Interviewer: The target is a transcriptional regulator from Marinospirillum sp., with this sequence: MPELKRTAFSPEERDAALAELLQQHYQEQLSTGKLLKTLRRTFFGLTQEKYARLVKISRRTLVLIENDDFDGVAFQSVQRAFRPLGMKFFIAPLPDRKALRELLQEKAP

The starting minibinder is: DVDDAEILMYINMALTYLPDNPEIVGAALAAFYKIVNEDDDDDDDDDFSEEIIQNYLSMSDDIYKYFEKYKSSSKKELLELLKKAVEKYLSQ

In silico complex, binder last:
């Protein structure tokens, strides 16, 4: 019996989707909250309630993060929300966004 | 007790870094199956994690075989298996 034919990410689609989302985020065309929401839904398929429970933050906190409402959200909560995605926060200079853009396109004509 | 966020992280890393290793993909899917099915009586229509699992299982008879093998393993055993494989990959 053939298996389910519904599309979810193949390995190639997963890698391409992540690269595209990160490029949009680095170019400031995709917010931190939208990045998290998209990856939660497409990589795990989990509701906010289930995901918040797994990463040990409240559902309310996850909703705030995904709506880019960071006033009063502890930084540790944002770190927890991104931990299953294997992502970490780092400091990058604002004026050097061109160098980051070039790095992301190093193999593109 | 095993940290669900840590297991989820290693599941994600295994599927991302080791997609051509059917044993590790199968083990990652078994771990994912366990943690998403720990909730009793939750029939959330917006949860499609099972569909994601089924899509991977349809890709390879070997992935399906290892998924079935590893469904009987504990979360702790699966986490250790996934950590070893991912950390070996990252050390190269």
């Amino acid at each position: 019996m053939p298996e389910l034919k519904r599309t979810a990410f193949s390995p190639e689609e997963r890698d391409a989707a992540l690269a595209e989302l990160l490029q949009q985020h680095y170019q400031e065309q995709l917010s931190t909250g939208k990045l998290l929401k998209t990856l939660r839904r497409t990589f795990f398929g989990l509701t906010q309630e289930k995901y918040a429970r797994l990463v040990k933050i409240s559902r309310r906190t996850l909703v705030l993060i995904e709506n880019d409402d960071f006033d009063g959200v502890a930084f540790q909560s944002v770190q927890r929300a991104f931990r299953p995605l294997g992502m970490k926060f780092f400091i990058a200079p604002l004026p050097d966004r061109k160098a980051l853009r070039e790095l992301l396109q190093e193999k593109a004509p | 007790d095993v940290d669900d966020a840590e297991i989820l992280m290693y599941i994600n890393m295994a599927l991302t870094y080791l997609p051509d290793n059917p044993e590790i993909v199968g083990a990652a899917l078994a771990a994912f199956y366990k943690i998403v099915n720990e909730d009793d009586d939750d029939d959330d229509d917006d949860d499609f994690s099972e569909e994601i699992i089924q899509n991977y299982l349809s890709m390879s008879d070997d992935i399906y075989k290892y998924f079935e093998k590893y469904k009987s393993s504990s979360k702790k055993e699966l986490l250790e298996l996934l950590k070893k494989a991912v950390e070996k990959y990252l050390s190269q």

Designer: Every structure and every shift in binding described here is predicted, not measured.

Interviewer: Is L15R with D46L an upgrade over the starting design?

Designer: No, it's predicted to be a large downgrade. In the binder's first helix, L15 rests against target R14. Arginine there hydrogen-bonds to the backbone of target F43, but puts a positive charge beside R14, a plausible source of repulsion. The binder's loop residue 46 loses its faint contacts, and its N12 loses a hydrogen bond to the backbone of target P84.

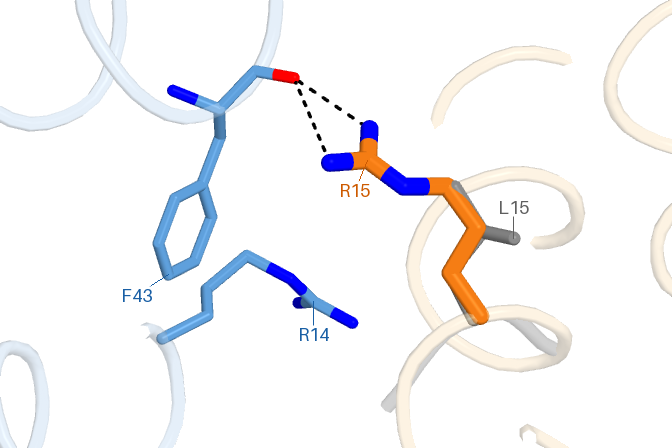
L15R near target R14 and F43, with the old side chain gray, the new one orange and target residues blue. These views use one predicted model apiece and draw its polar contacts as dashes; the text goes by what most predictions agree on, which may be fewer bonds.

Interviewer: I'm thinking about N12D with N55V. Worth it?

Designer: Probably not; binding is predicted to fall sharply. Binder N12 lies against target F44 and hydrogen-bonds to target R14 and the P84 backbone. Aspartate forms a salt bridge with R14 but cannot donate a hydrogen bond to a backbone carbonyl, which may be the cost. Valine at 55, in the third helix, keeps the contact with target A8, though it could share the blame.

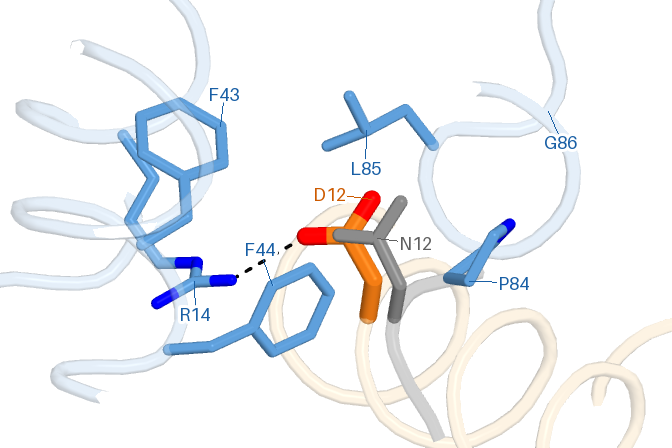
N12D among target R14, F44 and P84.

Interviewer: Would the A5P and L8M mutant hurt the binder's grip?

Designer: Yes, the modelled grip is much weaker. In the first helix, binder A5 touches target V55 and makes a backbone hydrogen bond with target L54. Proline, which has no amide hydrogen, loses both and meets target R83 instead. Binder L8 nestles among target F44, Y51 and P84, and methionine trades Y51 for L54. Either change could be responsible.

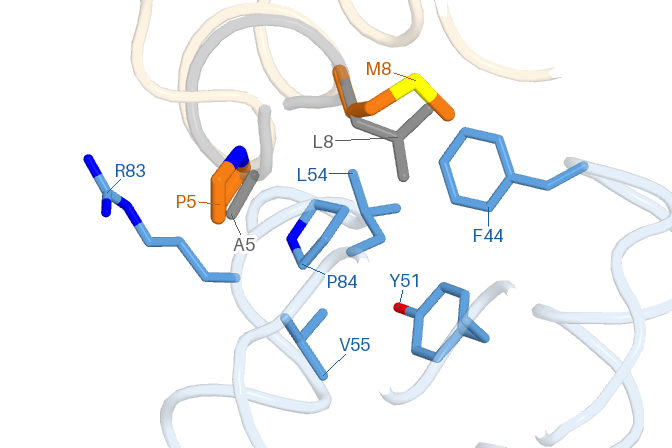
L8M and A5P with target F44, Y51, L54, V55, R83 and P84.

Interviewer: Do I11V, F48K and M59Q improve recognition of the target?

Designer: No, predicted recognition is about the same. Binder position 11 makes no lasting contact either way. In the third helix, position 48 bonds backbone to backbone with target G45, which lysine does just as phenylalanine does. Glutamine at 59 lets go of target P11, while binder N55 gains a hydrogen bond to the backbone of target K5. The starting design remains the baseline.

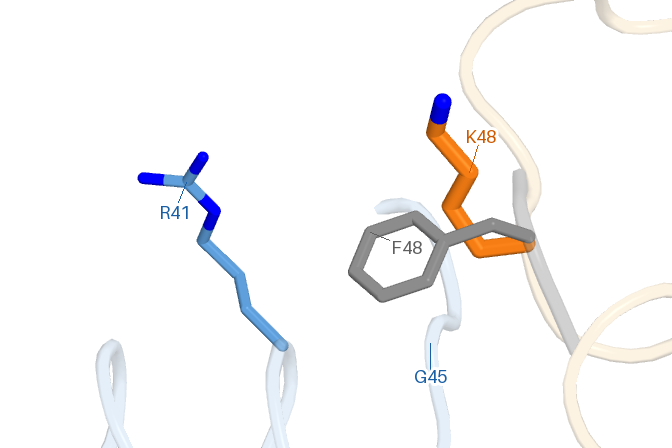
F48K beside target R41 and G45.

Interviewer: Would you expect L8Y, M9Q and I52M to destabilise the complex?

Designer: Yes, it is predicted to be far less stable. Binder L8, M9 and I52 together cover a largely hydrophobic patch around target F44 and P84. A bulkier residue at 8 and a polar one at 9 may suit it poorly, but the mutant can't be placed reliably, so its contacts are unknown.

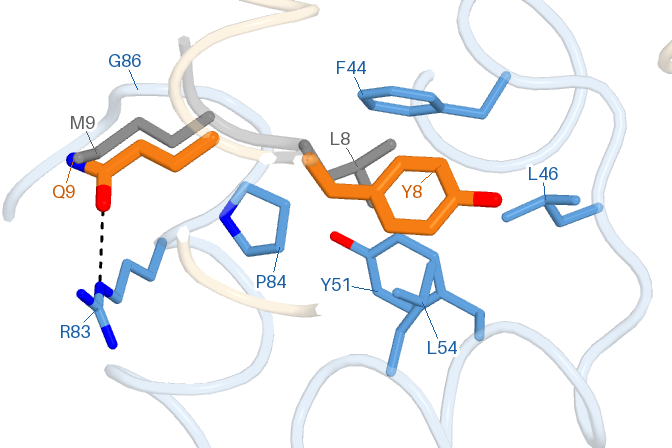
L8Y and M9Q with target F44, Y51, R83 and P84.

Interviewer: Is L8S with F48W an upgrade over the baseline?

Designer: No, the prediction is a steep downgrade. Serine stays near target F44 and P84 but offers little nonpolar surface, and binder D4 and A5 lose their packing against target L54 and V55. Tryptophan keeps the bond to target G45 and also reaches R6, T7 and R41. My inference is that this extra reach can't make up for the missing leucine.

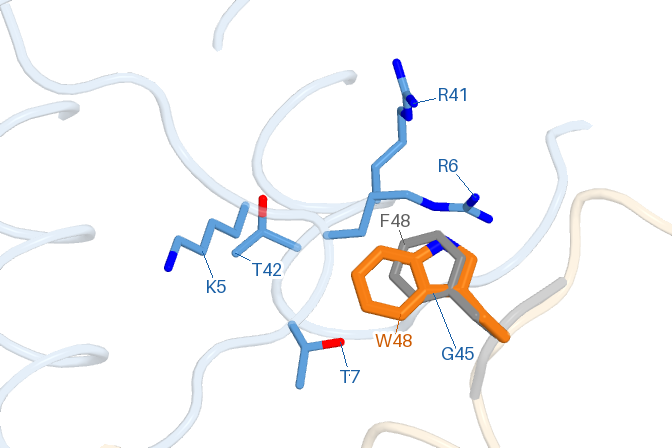
F48W beside target R6, T7, R41 and G45.

Interviewer: What about E6G with D46N? Worth it?

Designer: Probably not; binding is predicted to fall. Before and after, binder position 6 only grazes target R83, and position 46 only grazes target G45 and T47, so their contacts explain little. Glycine may loosen the first helix. Elsewhere, binder N12 loses its bond to target P84, and binder D41 approaches the like-charged target E49.

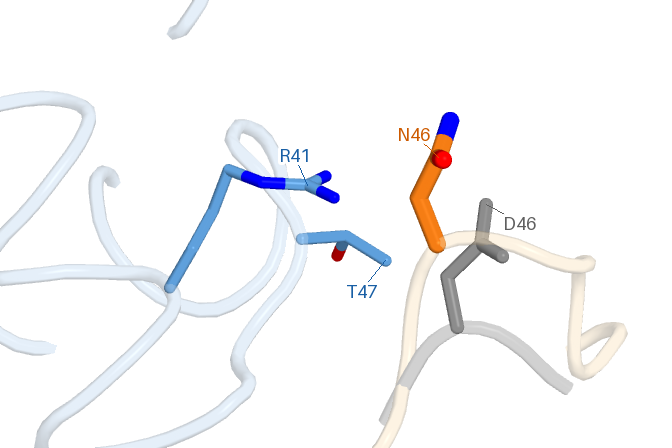
D46N near target R41 and T47.

Interviewer: Would L8F with F32Y hurt the grip?

Designer: Yes, it is expected to weaken binding greatly. Binder L8 and F32, from the first and second helices, both press against target F44. Adding a ring at one and a hydroxyl at the other could crowd that spot, though there is no trustworthy bound arrangement to confirm it.

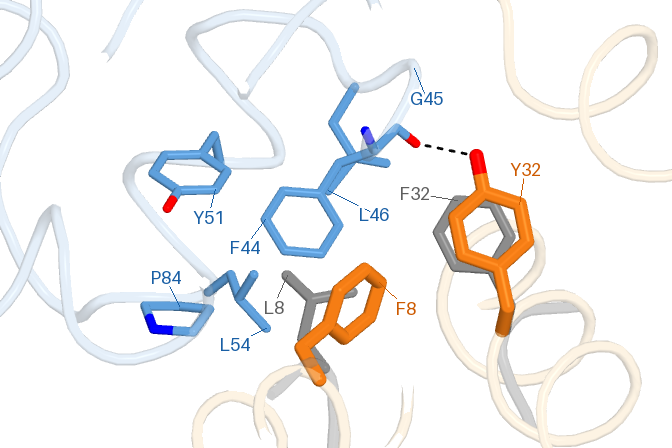
L8F and F32Y with target F44, L46, Y51 and P84.

Interviewer: Do F48D and E51D confer better recognition?

Designer: No, computed recognition is essentially unaffected. Both aspartates form salt bridges with target K5, and binder position 48 retains its backbone bond to target G45. Exposed salt bridges often add little because water competes for the charges, which may apply here.

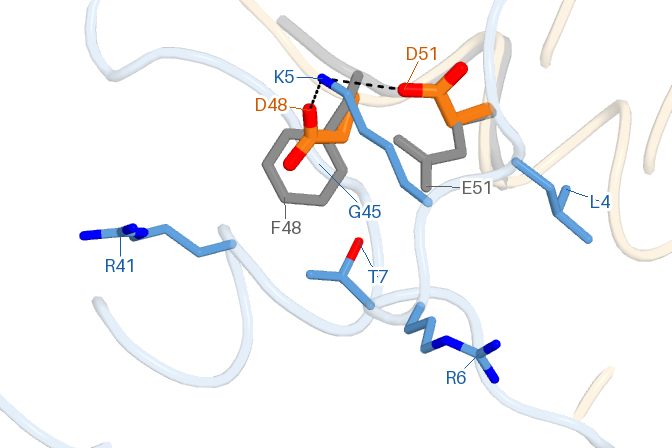
F48D and E51D near target K5, R6, T7 and G45.

Interviewer: Would you expect N12L, F48R and S49M to destabilise the complex?

Designer: Yes, severely, according to the prediction. Leucine at 12 touches target F43, F44 and L85 but can't make asparagine's hydrogen bonds. Arginine at 48 keeps the bond to target G45, which methionine at 49 only brushes. The binder shifts, and its I52 leaves target F44. I suspect the lost hydrogen bonds, though that change isn't isolated.

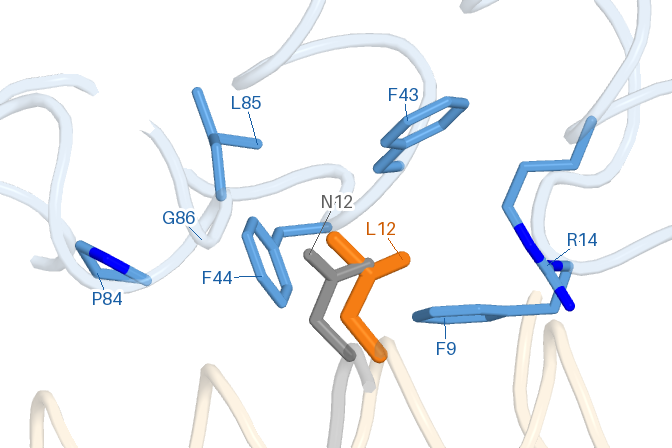
N12L among target R14, F43, F44, P84 and L85.

Interviewer: Is N55H with Y56Q an upgrade?

Designer: No, it's a predicted downgrade. In the third helix, histidine keeps the contact with target A8. Glutamine hydrogen-bonds to the backbone of target F9, which the tyrosine only skims. Despite that new bond the mutant does worse, perhaps because binder N12 again loses its bond to target P84.

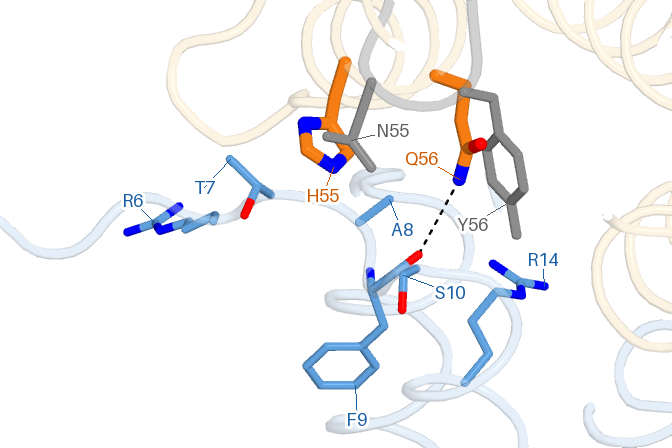
N55H and Y56Q beside target A8, F9 and R14.

Interviewer: Are N12Q, D39N and N55Y worth making?

Designer: Not for binding; little difference is expected. Glutamine at 12 gives up the bonds to target R14 and P84, but stays against F44 and bonds to the backbone of target L85. That suggests an amide able to reach this stretch of backbone is what counts. The binder's loop residue 39 loses its salt bridge with target R53, and tyrosine at 55 still meets target A8.

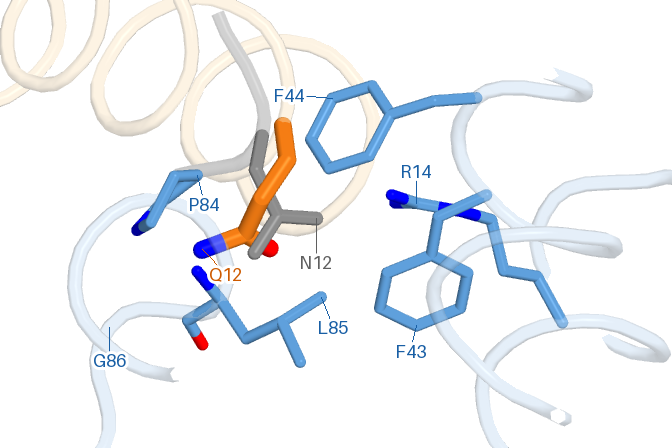
N12Q among target R14, F44, P84 and L85.

Interviewer: Would L8H, M9I and N12S hurt the binder's hold?

Designer: Yes, predicted binding is far weaker, and no dependable placement emerges. These changes alter the face of the first helix that meets target F44 and P84. Histidine is more polar than leucine, isoleucine is less flexible than methionine, and serine may be too short for asparagine's bonds. Any of them could contribute.

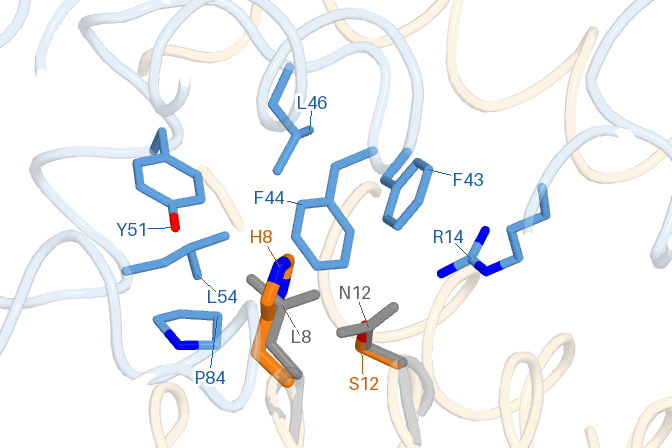
L8H and N12S, overlaid on the baseline's pose, with target R14, F44, Y51 and P84.

Interviewer: Do I35L, F48K and I52V improve recognition?

Designer: Yes, predicted recognition improves, and this mutant becomes the baseline. In the second helix, binder I35 has no persistent contact, whereas leucine reaches target L54. Valine at 52 keeps target F44 and adds A8. Lysine at 48 keeps target G45 and adds T7, to which binder E51 now hydrogen-bonds, although binder A5 slips off target V55. F48K also appears in an earlier neutral mutant, so better hydrophobic fit at 35 or 52 is a plausible cause, but the credit can't be divided.

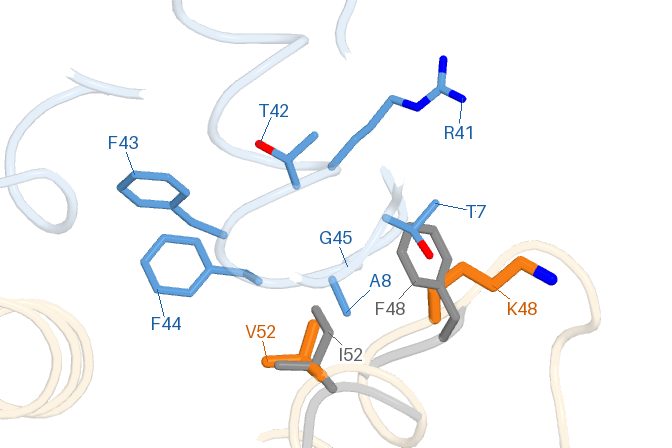
I52V and F48K with target T7, A8, F44 and G45.

Interviewer: Would you expect E6K, F32L and Y56R to destabilise that complex?

Designer: Yes, a large loss of stability is predicted. In the baseline, binder F32 covers target F44 and L46, and binder Y56 leans on target P11. Leucine may underfill the space at 32, while the new positive charges at 6 and 56 could be repelled by target R83 and R14. That is tentative, because the mutant's position on the target is uncertain.

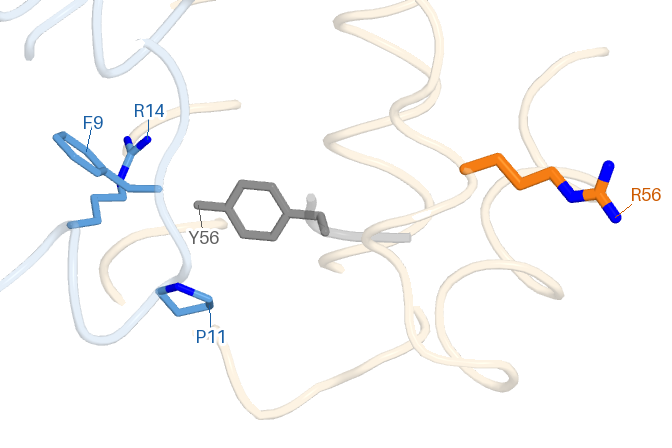
Y56R, overlaid on the baseline's pose, with target F9, P11 and R14.

Interviewer: Is V36I with Y56F an upgrade over the baseline?

Designer: Yes, it's a predicted upgrade, and both changes are kept. Phenylalanine at 56 holds on to target P11 and adds R14, perhaps settling more easily without the hydroxyl. Isoleucine at 36, in the second helix, loses a backbone hydrogen bond to target K50 and only skims that residue and L46. Binder M9 gains target G86 and binder S49 gains target L46, while binder E51 loses its bond to target T7. Neither change can be credited alone.

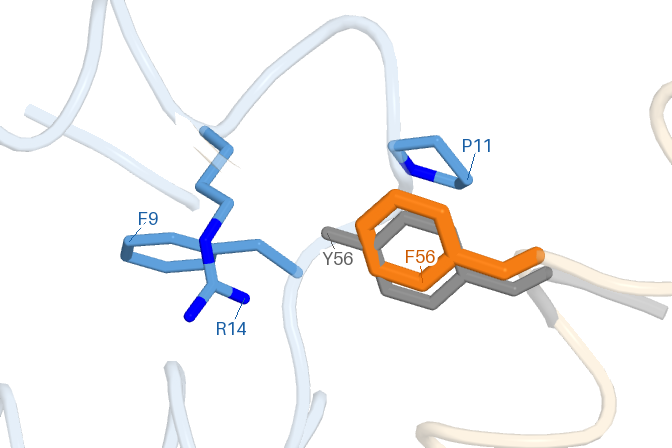
Y56F beside target F9, P11 and R14.

Interviewer: Which design is best overall?

Designer: The one carrying I35L, V36I, F48K, I52V and Y56F. It is predicted to bind far better than the start, with a confidently modelled interface. Its sequence is: DVDDAEILMYINMALTYLPDNPEIVGAALAAFYKLINEDDDDDDDDDKSEEVIQNFLSMSDDIYKYFEKYKSSSKKELLELLKKAVEKYLSQ

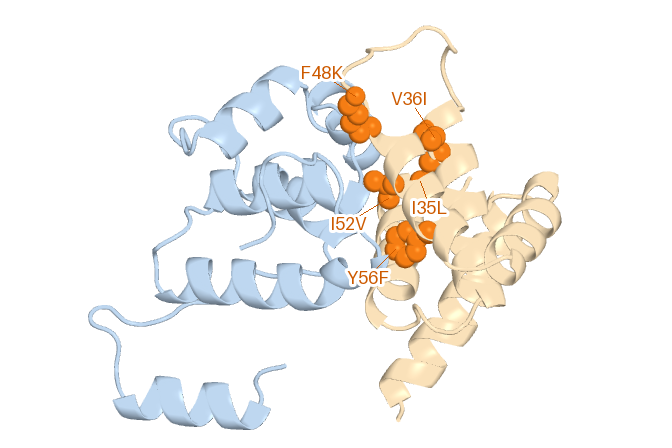
The whole final complex, with the target pale blue, the binder pale orange and side chains that differ from the start as orange spheres.

Interviewer: What does this target want from a binder?

Designer: The predictions favor well-fitted hydrophobic side chains around target F44 and P84, supplied by binder L8, M9, F32 and V52. Every mutant replacing L8 fares far worse, though each carries other changes too. They also favor an amide at binder position 12 that can bond to the target backbone at P84 or L85, and uncharged neighbours for target R14: binder L15, T16 and F56, whose ring also covers target P11.

At the edge, binder positions 48 and 49 hold target G45 through their backbones, and 48 accepts quite different side chains. Binder D39 and D47 pair with target R53 and K50, but added salt bridges bring no evident gain. The predictions argue against bulkier or polar residues at 8, losing the amide at 12, positive charge beside target R14, and proline or glycine early in the first helix.